# Minibinder design against a Veillonellaceae phosphoesterase

The starting design is a 66-residue helical minibinder that rests its second and third helices against a helix and neighbouring loop of a phosphoesterase from a Veillonellaceae bacterium. All structures and binding outcomes here come from computation, not measurement.

Target: MKIGVISDTHGNMTAIKKAAEAAGAVDLWLHCGDYSWDSDYLKRLTGVQVIAAKGNCDGGAPTKLDEFLNLEGLSIWLTHGHRYHVNQGLAELRFWARQYEAAIVVFGHTHIPELIKDAESLLFNPGSASLPSNNQKPTFGIITIDGDNISACQIELL

Starting design: MNVEELRKVKEAQIEFVRAEKENLSRKEILEIIMDVRDEVMSEIVNDPELFRTYLEILEEVMKELQ

Structure prediction before any mutation:
Amino acid sequence: MKIGVISDTHGNMTAIKKAAEAAGAVDLWLHCGDYSWDSDYLKRLTGVQVIAAKGNCDGGAPTKLDEFLNLEGLSIWLTHGHRYHVNQGLAELRFWARQYEAAIVVFGHTHIPELIKDAESLLFNPGSASLPSNNQKPTFGIITIDGDNISACQIELL
Amino acid sequence: MNVEELRKVKEAQIEFVRAEKENLSRKEILEIIMDVRDEVMSEIVNDPELFRTYLEILEEVMKELQ
């Protein structure tokens, strides 16, 4: 199963289009929020289901702060991350990942790509497709689940 | 909010878990703990020492749920 992961698109339709083209065929898109509404464009563009979390800028959106998914038998927690104060570090995110027994935590908000492997969880931030932090390039992510094998990477948008 | 108030929150949450862990699902208990957490965090998030203290409290509360 190949999963596209994008976050913090902030209305940049060109960035969304570039990410969709670079990802190629995927089975599912995850959008970590800011703006949740950008998922509608991504779905229209690709014809692929998009599950989106509510970001800190998405107060009026019908999306949820947290989405709990089961994909190929793996528990996945999708969240923007602002509820868990990820700009101040990942301690609370890790705490709740343990309580939710998440195999994969997909989050955004920091605009910084991160890939962290814990003993029981993979923590994945695709970065921002629109507004990267720290002079970094815009990015999105790909997660691949193949039986017991989980791989994840961030991809620069050029 | 201060450390003494956080200690009272810890005691109340532990008492809640002990009273309800046979009556409510783990998901239901976590939702209620999350509601209390949202209220506490709104008052302490900008104080690194209280923020860290509250995460330690949550670890102790979760031991009661295991």
């Amino acid at each position: 199963m190949k999963i596209g992961v994008i976050s913090d698109t902030h209305g940049n339709m060109t960035a969304i289009k570039k990410a969709a083209e670079a990802a190629g065929a995927v089975d599912l898109w995850l959008h970590c929020g800011d703006y949740s509404w950008d998922s509608d464009y991504l779905k229209r563009l690709t014809g692929v289901q998009v599950i989106a979390a509510k970001g800190n800028c998405d107060g009026g959106a019908p999306t949820k702060l947290d989405e709990f998914l089961n994909l190929e038998g793996l528990s996945i927690w999708l969240t923007h991350g602002h509820r868990y104060h990820v700009n101040q570090g990942l301690a609370e995110l890790r705490f709740w990942a343990r309580q939710y027994e998440a195999a994969i935590v997909v989050f955004g908000h920091t605009h910084i790509p991160e890939l962290i492997k814990d003993a029981e969880s993979l923590l994945f931030n695709p970065g921002s497709a629109s507004l990267p932090s720290n002079n970094q390039k815009p990015t999105f992510g790909i997660i691949t689940i193949d039986g017991d094998n989980i791989s994840a990477c961030q991809i620069e948008l050029l | 909010m201060n450390v003494e108030e956080l200690r009272k929150v810890k005691e109340a949450q532990i008492e809640f878990v002990r009273a309800e862990k046979e009556n409510l699902s783990r998901k239901e208990i976590l939702e209620i703990i999350m509601d209390v957490r949202d209220e506490v965090m709104s008052e302490i998030v900008n104080d690194p020492e209280l923020f860290r203290t509250y995460l330690e409290i949550l670890e102790e509360v979760m031991k009661e749920l295991q």

The binder's L30, M34, L58 and M62 cover a largely aromatic target patch that includes F95, W96 and Y100. Around it, binder R37, D38 and E59 form salt bridges with target E92, R83 and R98, respectively. Each design below is made from the current lead and compared with it.

Design 1. The change is R to V at position 37, in the binder's second helix. The arginine pairs with target E92 and hydrogen-bonds to the backbone of target R83, close to that residue's like charge. This design scores below the starting design, which remains the lead. No reliable pose emerges, perhaps because valine can replace neither polar link.

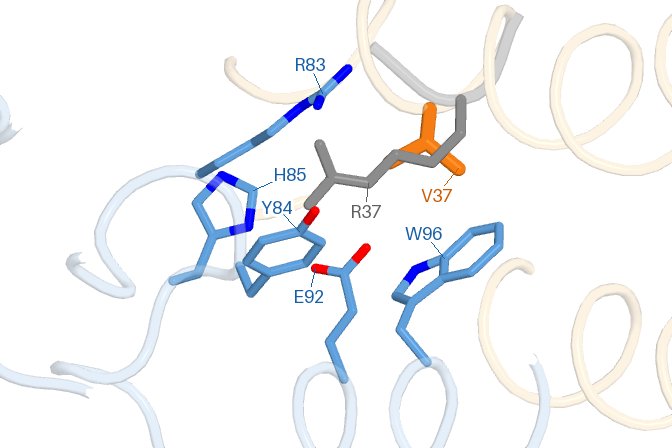
R to V at position 37, overlaid on the earlier pose near target R83, E92 and W96, with the old side chain gray, the new one orange and target residues blue. In every panel, a dashed line is a polar contact in that particular model; only those that persist from model to model count as bonds in the text.

Design 2. M to R at position 34 accompanies R to V at position 37. The methionine lies against target R83, Y84 and W96, while the arginine links to R83 and E92. The pair is predicted to bind better and becomes the current lead. Binder R34 pairs with target D66, hydrogen-bonds to Y100 and lies along W96 and the like-charged R83, while binder V37 touches W96. Since V37 alone underperforms, R34 appears to compensate with new polar links, though it is not tested separately.

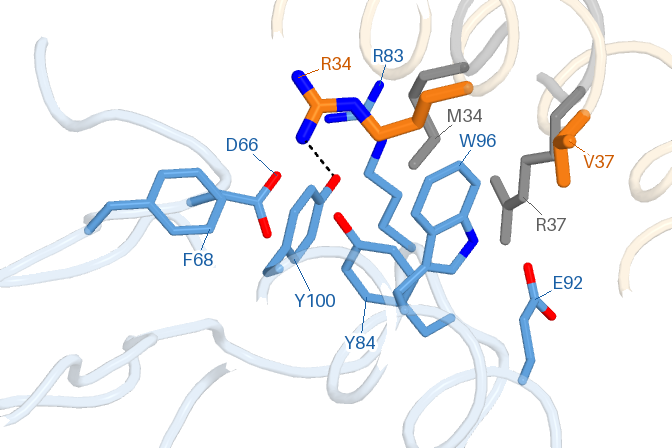
M to R at position 34 and R to V at position 37, with target D66, R83, W96 and Y100.

Design 3. R to E at position 26 comes with M to I at position 62. The arginine hydrogen-bonds to target Q99, and the methionine, in the third helix, touches F95 and Q99. Predicted binding is far worse, with no dependable pose. Both replacements have less reach toward Q99, but either could be responsible.

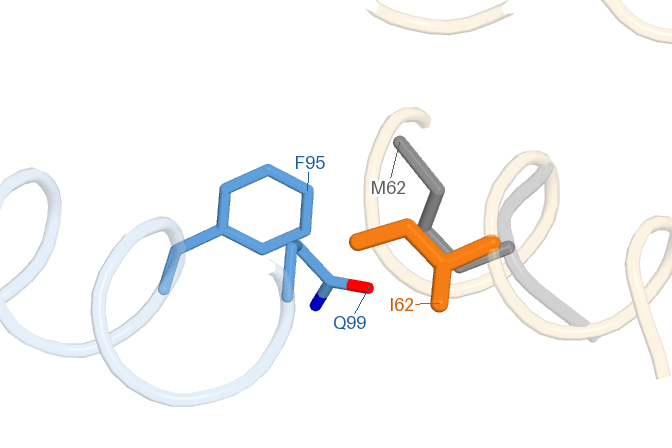
M to I at position 62, overlaid on the earlier pose beside target F95 and Q99.

Design 4. L to I at position 58 alters a third-helix residue that rests on target F95. The design scores far below the current lead and cannot be placed with confidence. Isoleucine is the same size but branches nearer the backbone, which may spoil the fit against the ring.

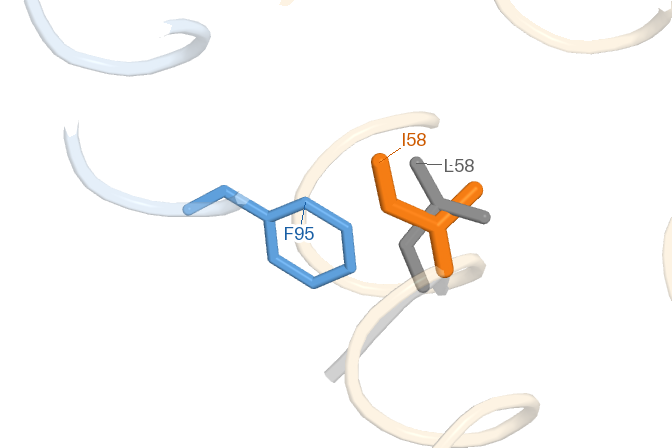
L to I at position 58, beside target F95.

Design 5. V to I at position 45 enlarges a binder loop residue touching target H85 and Q88. It outperforms the current lead in silico and is carried forward. Isoleucine keeps the same partners, and binder R26 gains a hydrogen bond to the target's Q99 backbone. The extra carbon probably fills the loop contact more snugly.

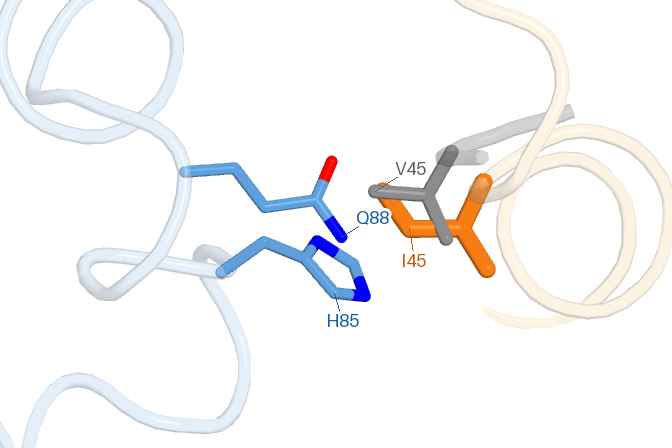
V to I at position 45, with target H85 and Q88.

Design 6. E to L at position 59 replaces a glutamate that lies against target F95 and pairs with R98. The change is predicted to destabilize the complex severely, leaving the pose uncertain. Leucine could cover the ring but offers arginine no countercharge, a likely cause.

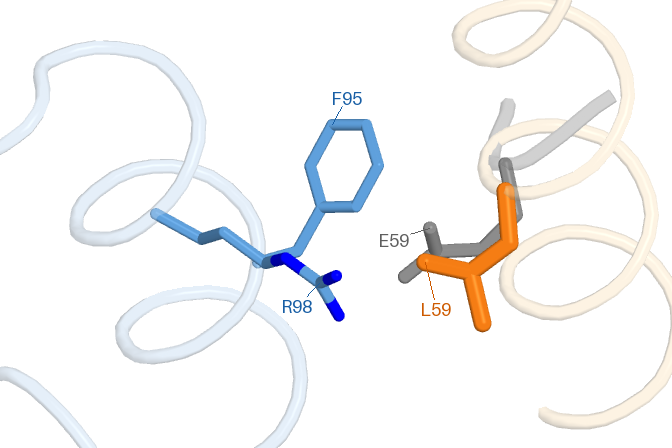
E to L at position 59, with target F95 and R98.

Design 7. L to A at position 30 trims a second-helix side chain touching target W96, Q99 and Y100. The result scores far below the current lead, without a convincing pose. A methyl group is probably too small to cover these aromatic rings.

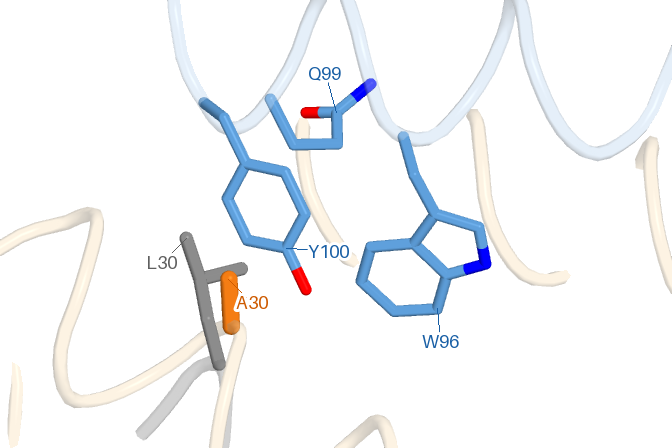
L to A at position 30, facing target W96, Q99 and Y100.

Design 8. M to L at position 41 affects a second-helix residue lying against target H85 and E92. This design is predicted to bind much worse, and its placement is unresolved. Leucine is also hydrophobic, so methionine's length and flexibility may be what matters.

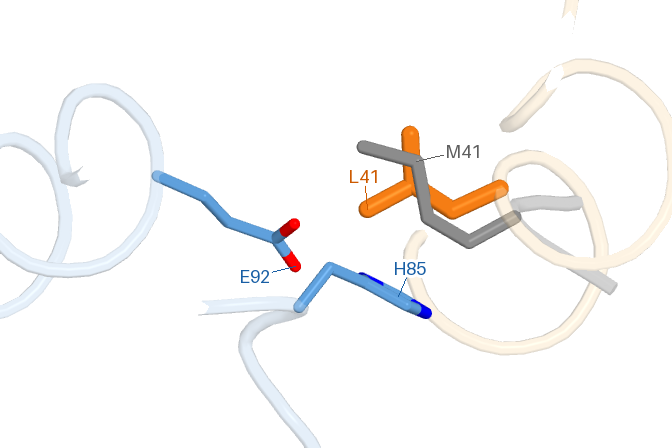
M to L at position 41, with target H85 and E92.

Design 9. L to Y at position 58 puts a ring where leucine meets target F95. It underperforms heavily in silico, with no trustworthy pose. Tyrosine may be too bulky for a space that seems sensitive to shape.

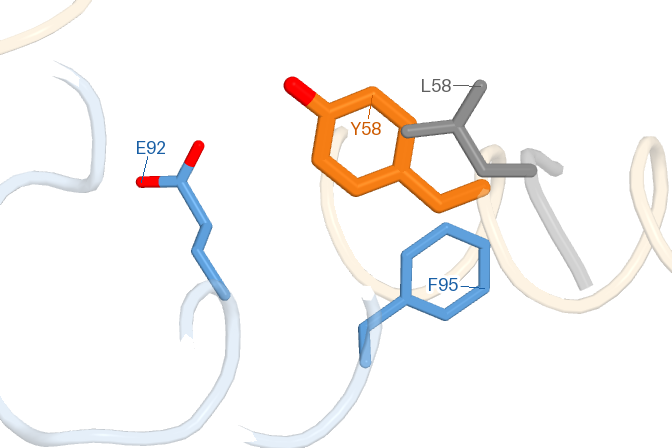
L to Y at position 58, near target E92 and F95.

Design 10. L to V at position 58 shortens that same contact with target F95. Predicted binding is again far worse, and no clear pose results. Valine branches early, like isoleucine, and probably also leaves a gap.

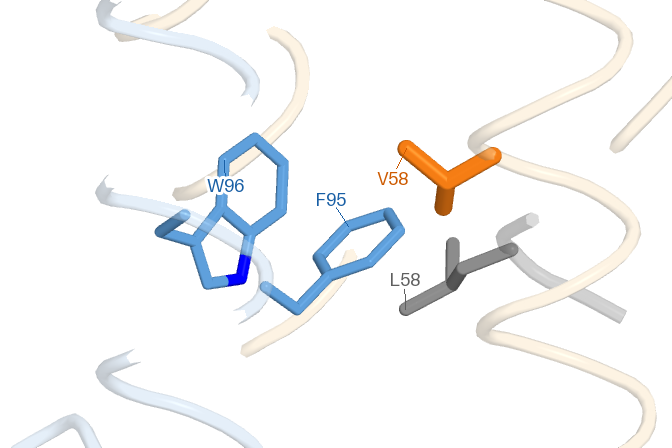
L to V at position 58, near target F95 and W96.

Design 11. M to N at position 41 introduces an amide where methionine touches target H85 and E92. The design scores well below the current lead and finds no settled placement. Asparagine could hydrogen-bond but, like leucine, may lack the necessary reach.

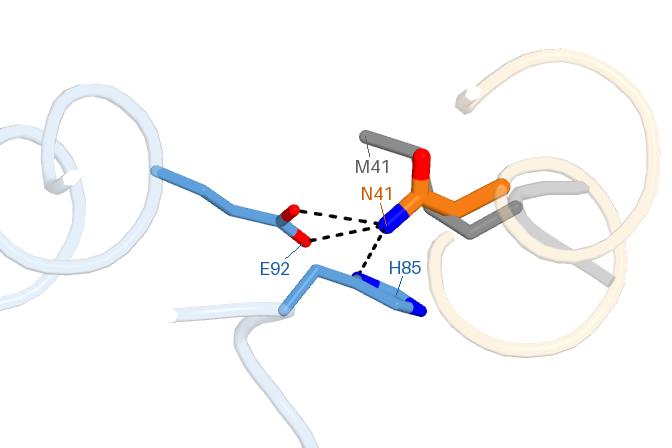
M to N at position 41, with target H85 and E92.

Design 12. F to R at position 51 replaces a third-helix ring that, in the current lead, rests against target E92. The change is predicted to stabilize the complex greatly, making this the new lead. The arginine forms a salt bridge with E92 and both touches and hydrogen-bonds to target Q88. Binder L55 gains contact with target F95, while binder M41 leaves H85. The likely benefit is that E92 regains the positive partner it lost at binder position 37.

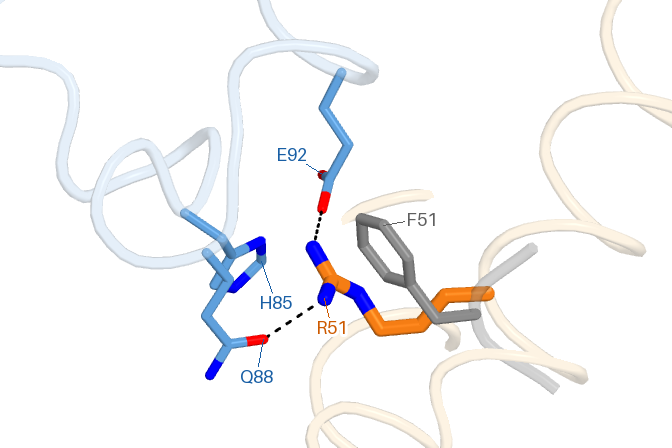
F to R at position 51, with target H85, Q88 and E92.

Design 13. M to K at position 41 is combined with L to M at position 55. The methionine touches target E92, and the leucine touches A91, E92 and F95. Together they score far below the current lead, with no credible pose. Lysine might compete with binder R51 for E92, or methionine might fit less well at 55; the effects cannot be separated.

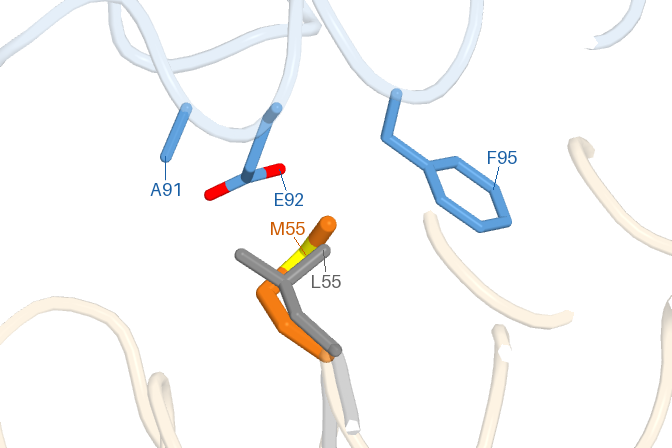
L to M at position 55, with target A91, E92 and F95.

Design 14. L to D at position 58 swaps the leucine on target F95 for an acid. The design is predicted to bind far worse and lacks a reliable pose. Burying a charge against an aromatic ring is probably costly, and aspartate, like the other replacements here, lacks leucine's combination of shape and hydrophobicity.

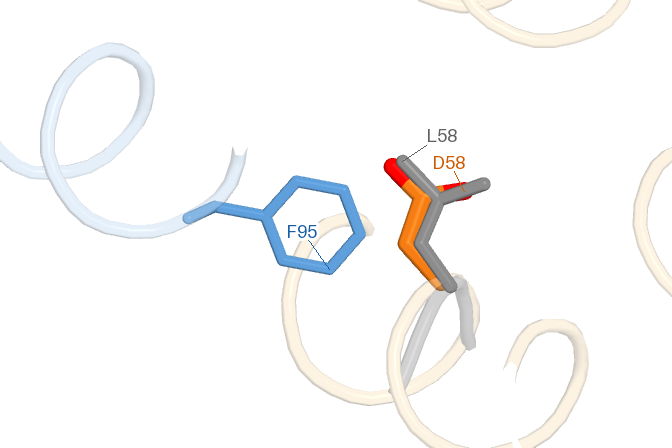
L to D at position 58, beside target F95.

Design 15. L to N at position 30 joins D to Q at position 38. The leucine covers target W96, Q99 and Y100, and the aspartate pairs with R83. This design markedly underperforms in silico. Binder N30 retains only W96, and Q38 touches R83 without a salt bridge. Binder I33 gains W96, but R26 loses its bond to the target's Q99 backbone, R51 its bond to Q88, and R34 its packing against R83. Reduced hydrophobic cover and the lost charge pair could each contribute.

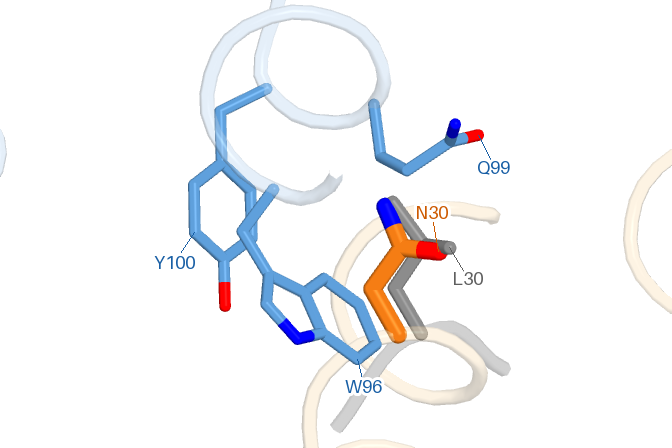
L to N at position 30, facing target W96, Q99 and Y100.

Design 16. I to L at position 57 alters a third-helix residue with no persistent target contact. It scores above the current lead and replaces it. The leucine also stays clear of the target. Elsewhere, binder I33 meets target W96, binder S42 hydrogen-bonds to H85, and binder R34 shifts its hydrogen bond from Y100 to Y84, while binder R51 loses one to Q88. The helices may settle differently, but no direct contact explains the gain.

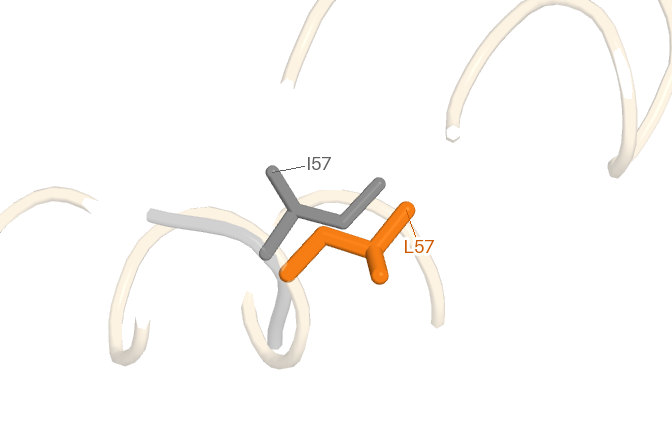
I to L at position 57, with no target residue close enough to be drawn.

Design 17. M to K at position 41 is paired with M to T at position 62. The first methionine touches target E92, and the second spans F95, W96 and Q99. The pair is predicted to destabilize the complex strongly, and the pose is indeterminate. Both changes give up a long hydrophobic side chain, but neither is isolated.

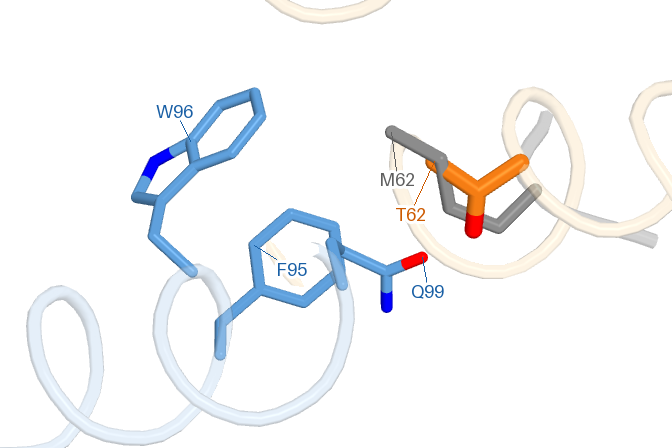
M to T at position 62, with target F95, W96 and Q99.

Design 16 is the best overall, carrying R34, V37, I45, R51 and L57. It is predicted to bind far better than the starting design, with a confidently modelled interface.

Final design: MNVEELRKVKEAQIEFVRAEKENLSRKEILEIIRDVVDEVMSEIINDPELRRTYLELLEEVMKELQ

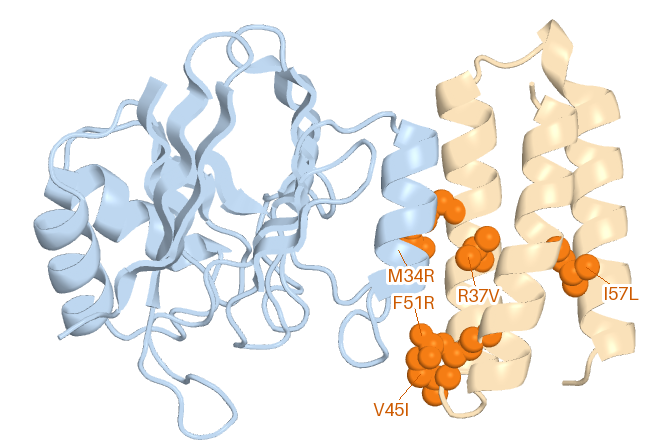
The final complex, with the target pale blue, the binder pale orange and side chains that differ from the start as orange spheres.

The predictions favor a close-fitting hydrophobic cover over target F95, W96 and Y100, supplied by binder L30, I33, V37, L55, L58 and M62. Position 58 prefers leucine to every alternative tried. Methionine is favored at 41, and isoleucine over valine at 45, against target H85 and Q88. Away from the interface, leucine is favored at 57.

Around that cover, the models favor complementary polar groups: binder R51 for target E92, E59 for R98, and D35 and D38 for R83. Binder R34, adopted together with V37, bonds to target Y84, and R26 to the Q99 backbone. The predictions argue against shrinking position 30, reshaping 41 or 58, and removing the acid at 59. Changes at 26, 38, 55 and 62 also warrant caution, although they underperform only in combinations that leave their individual effects unknown.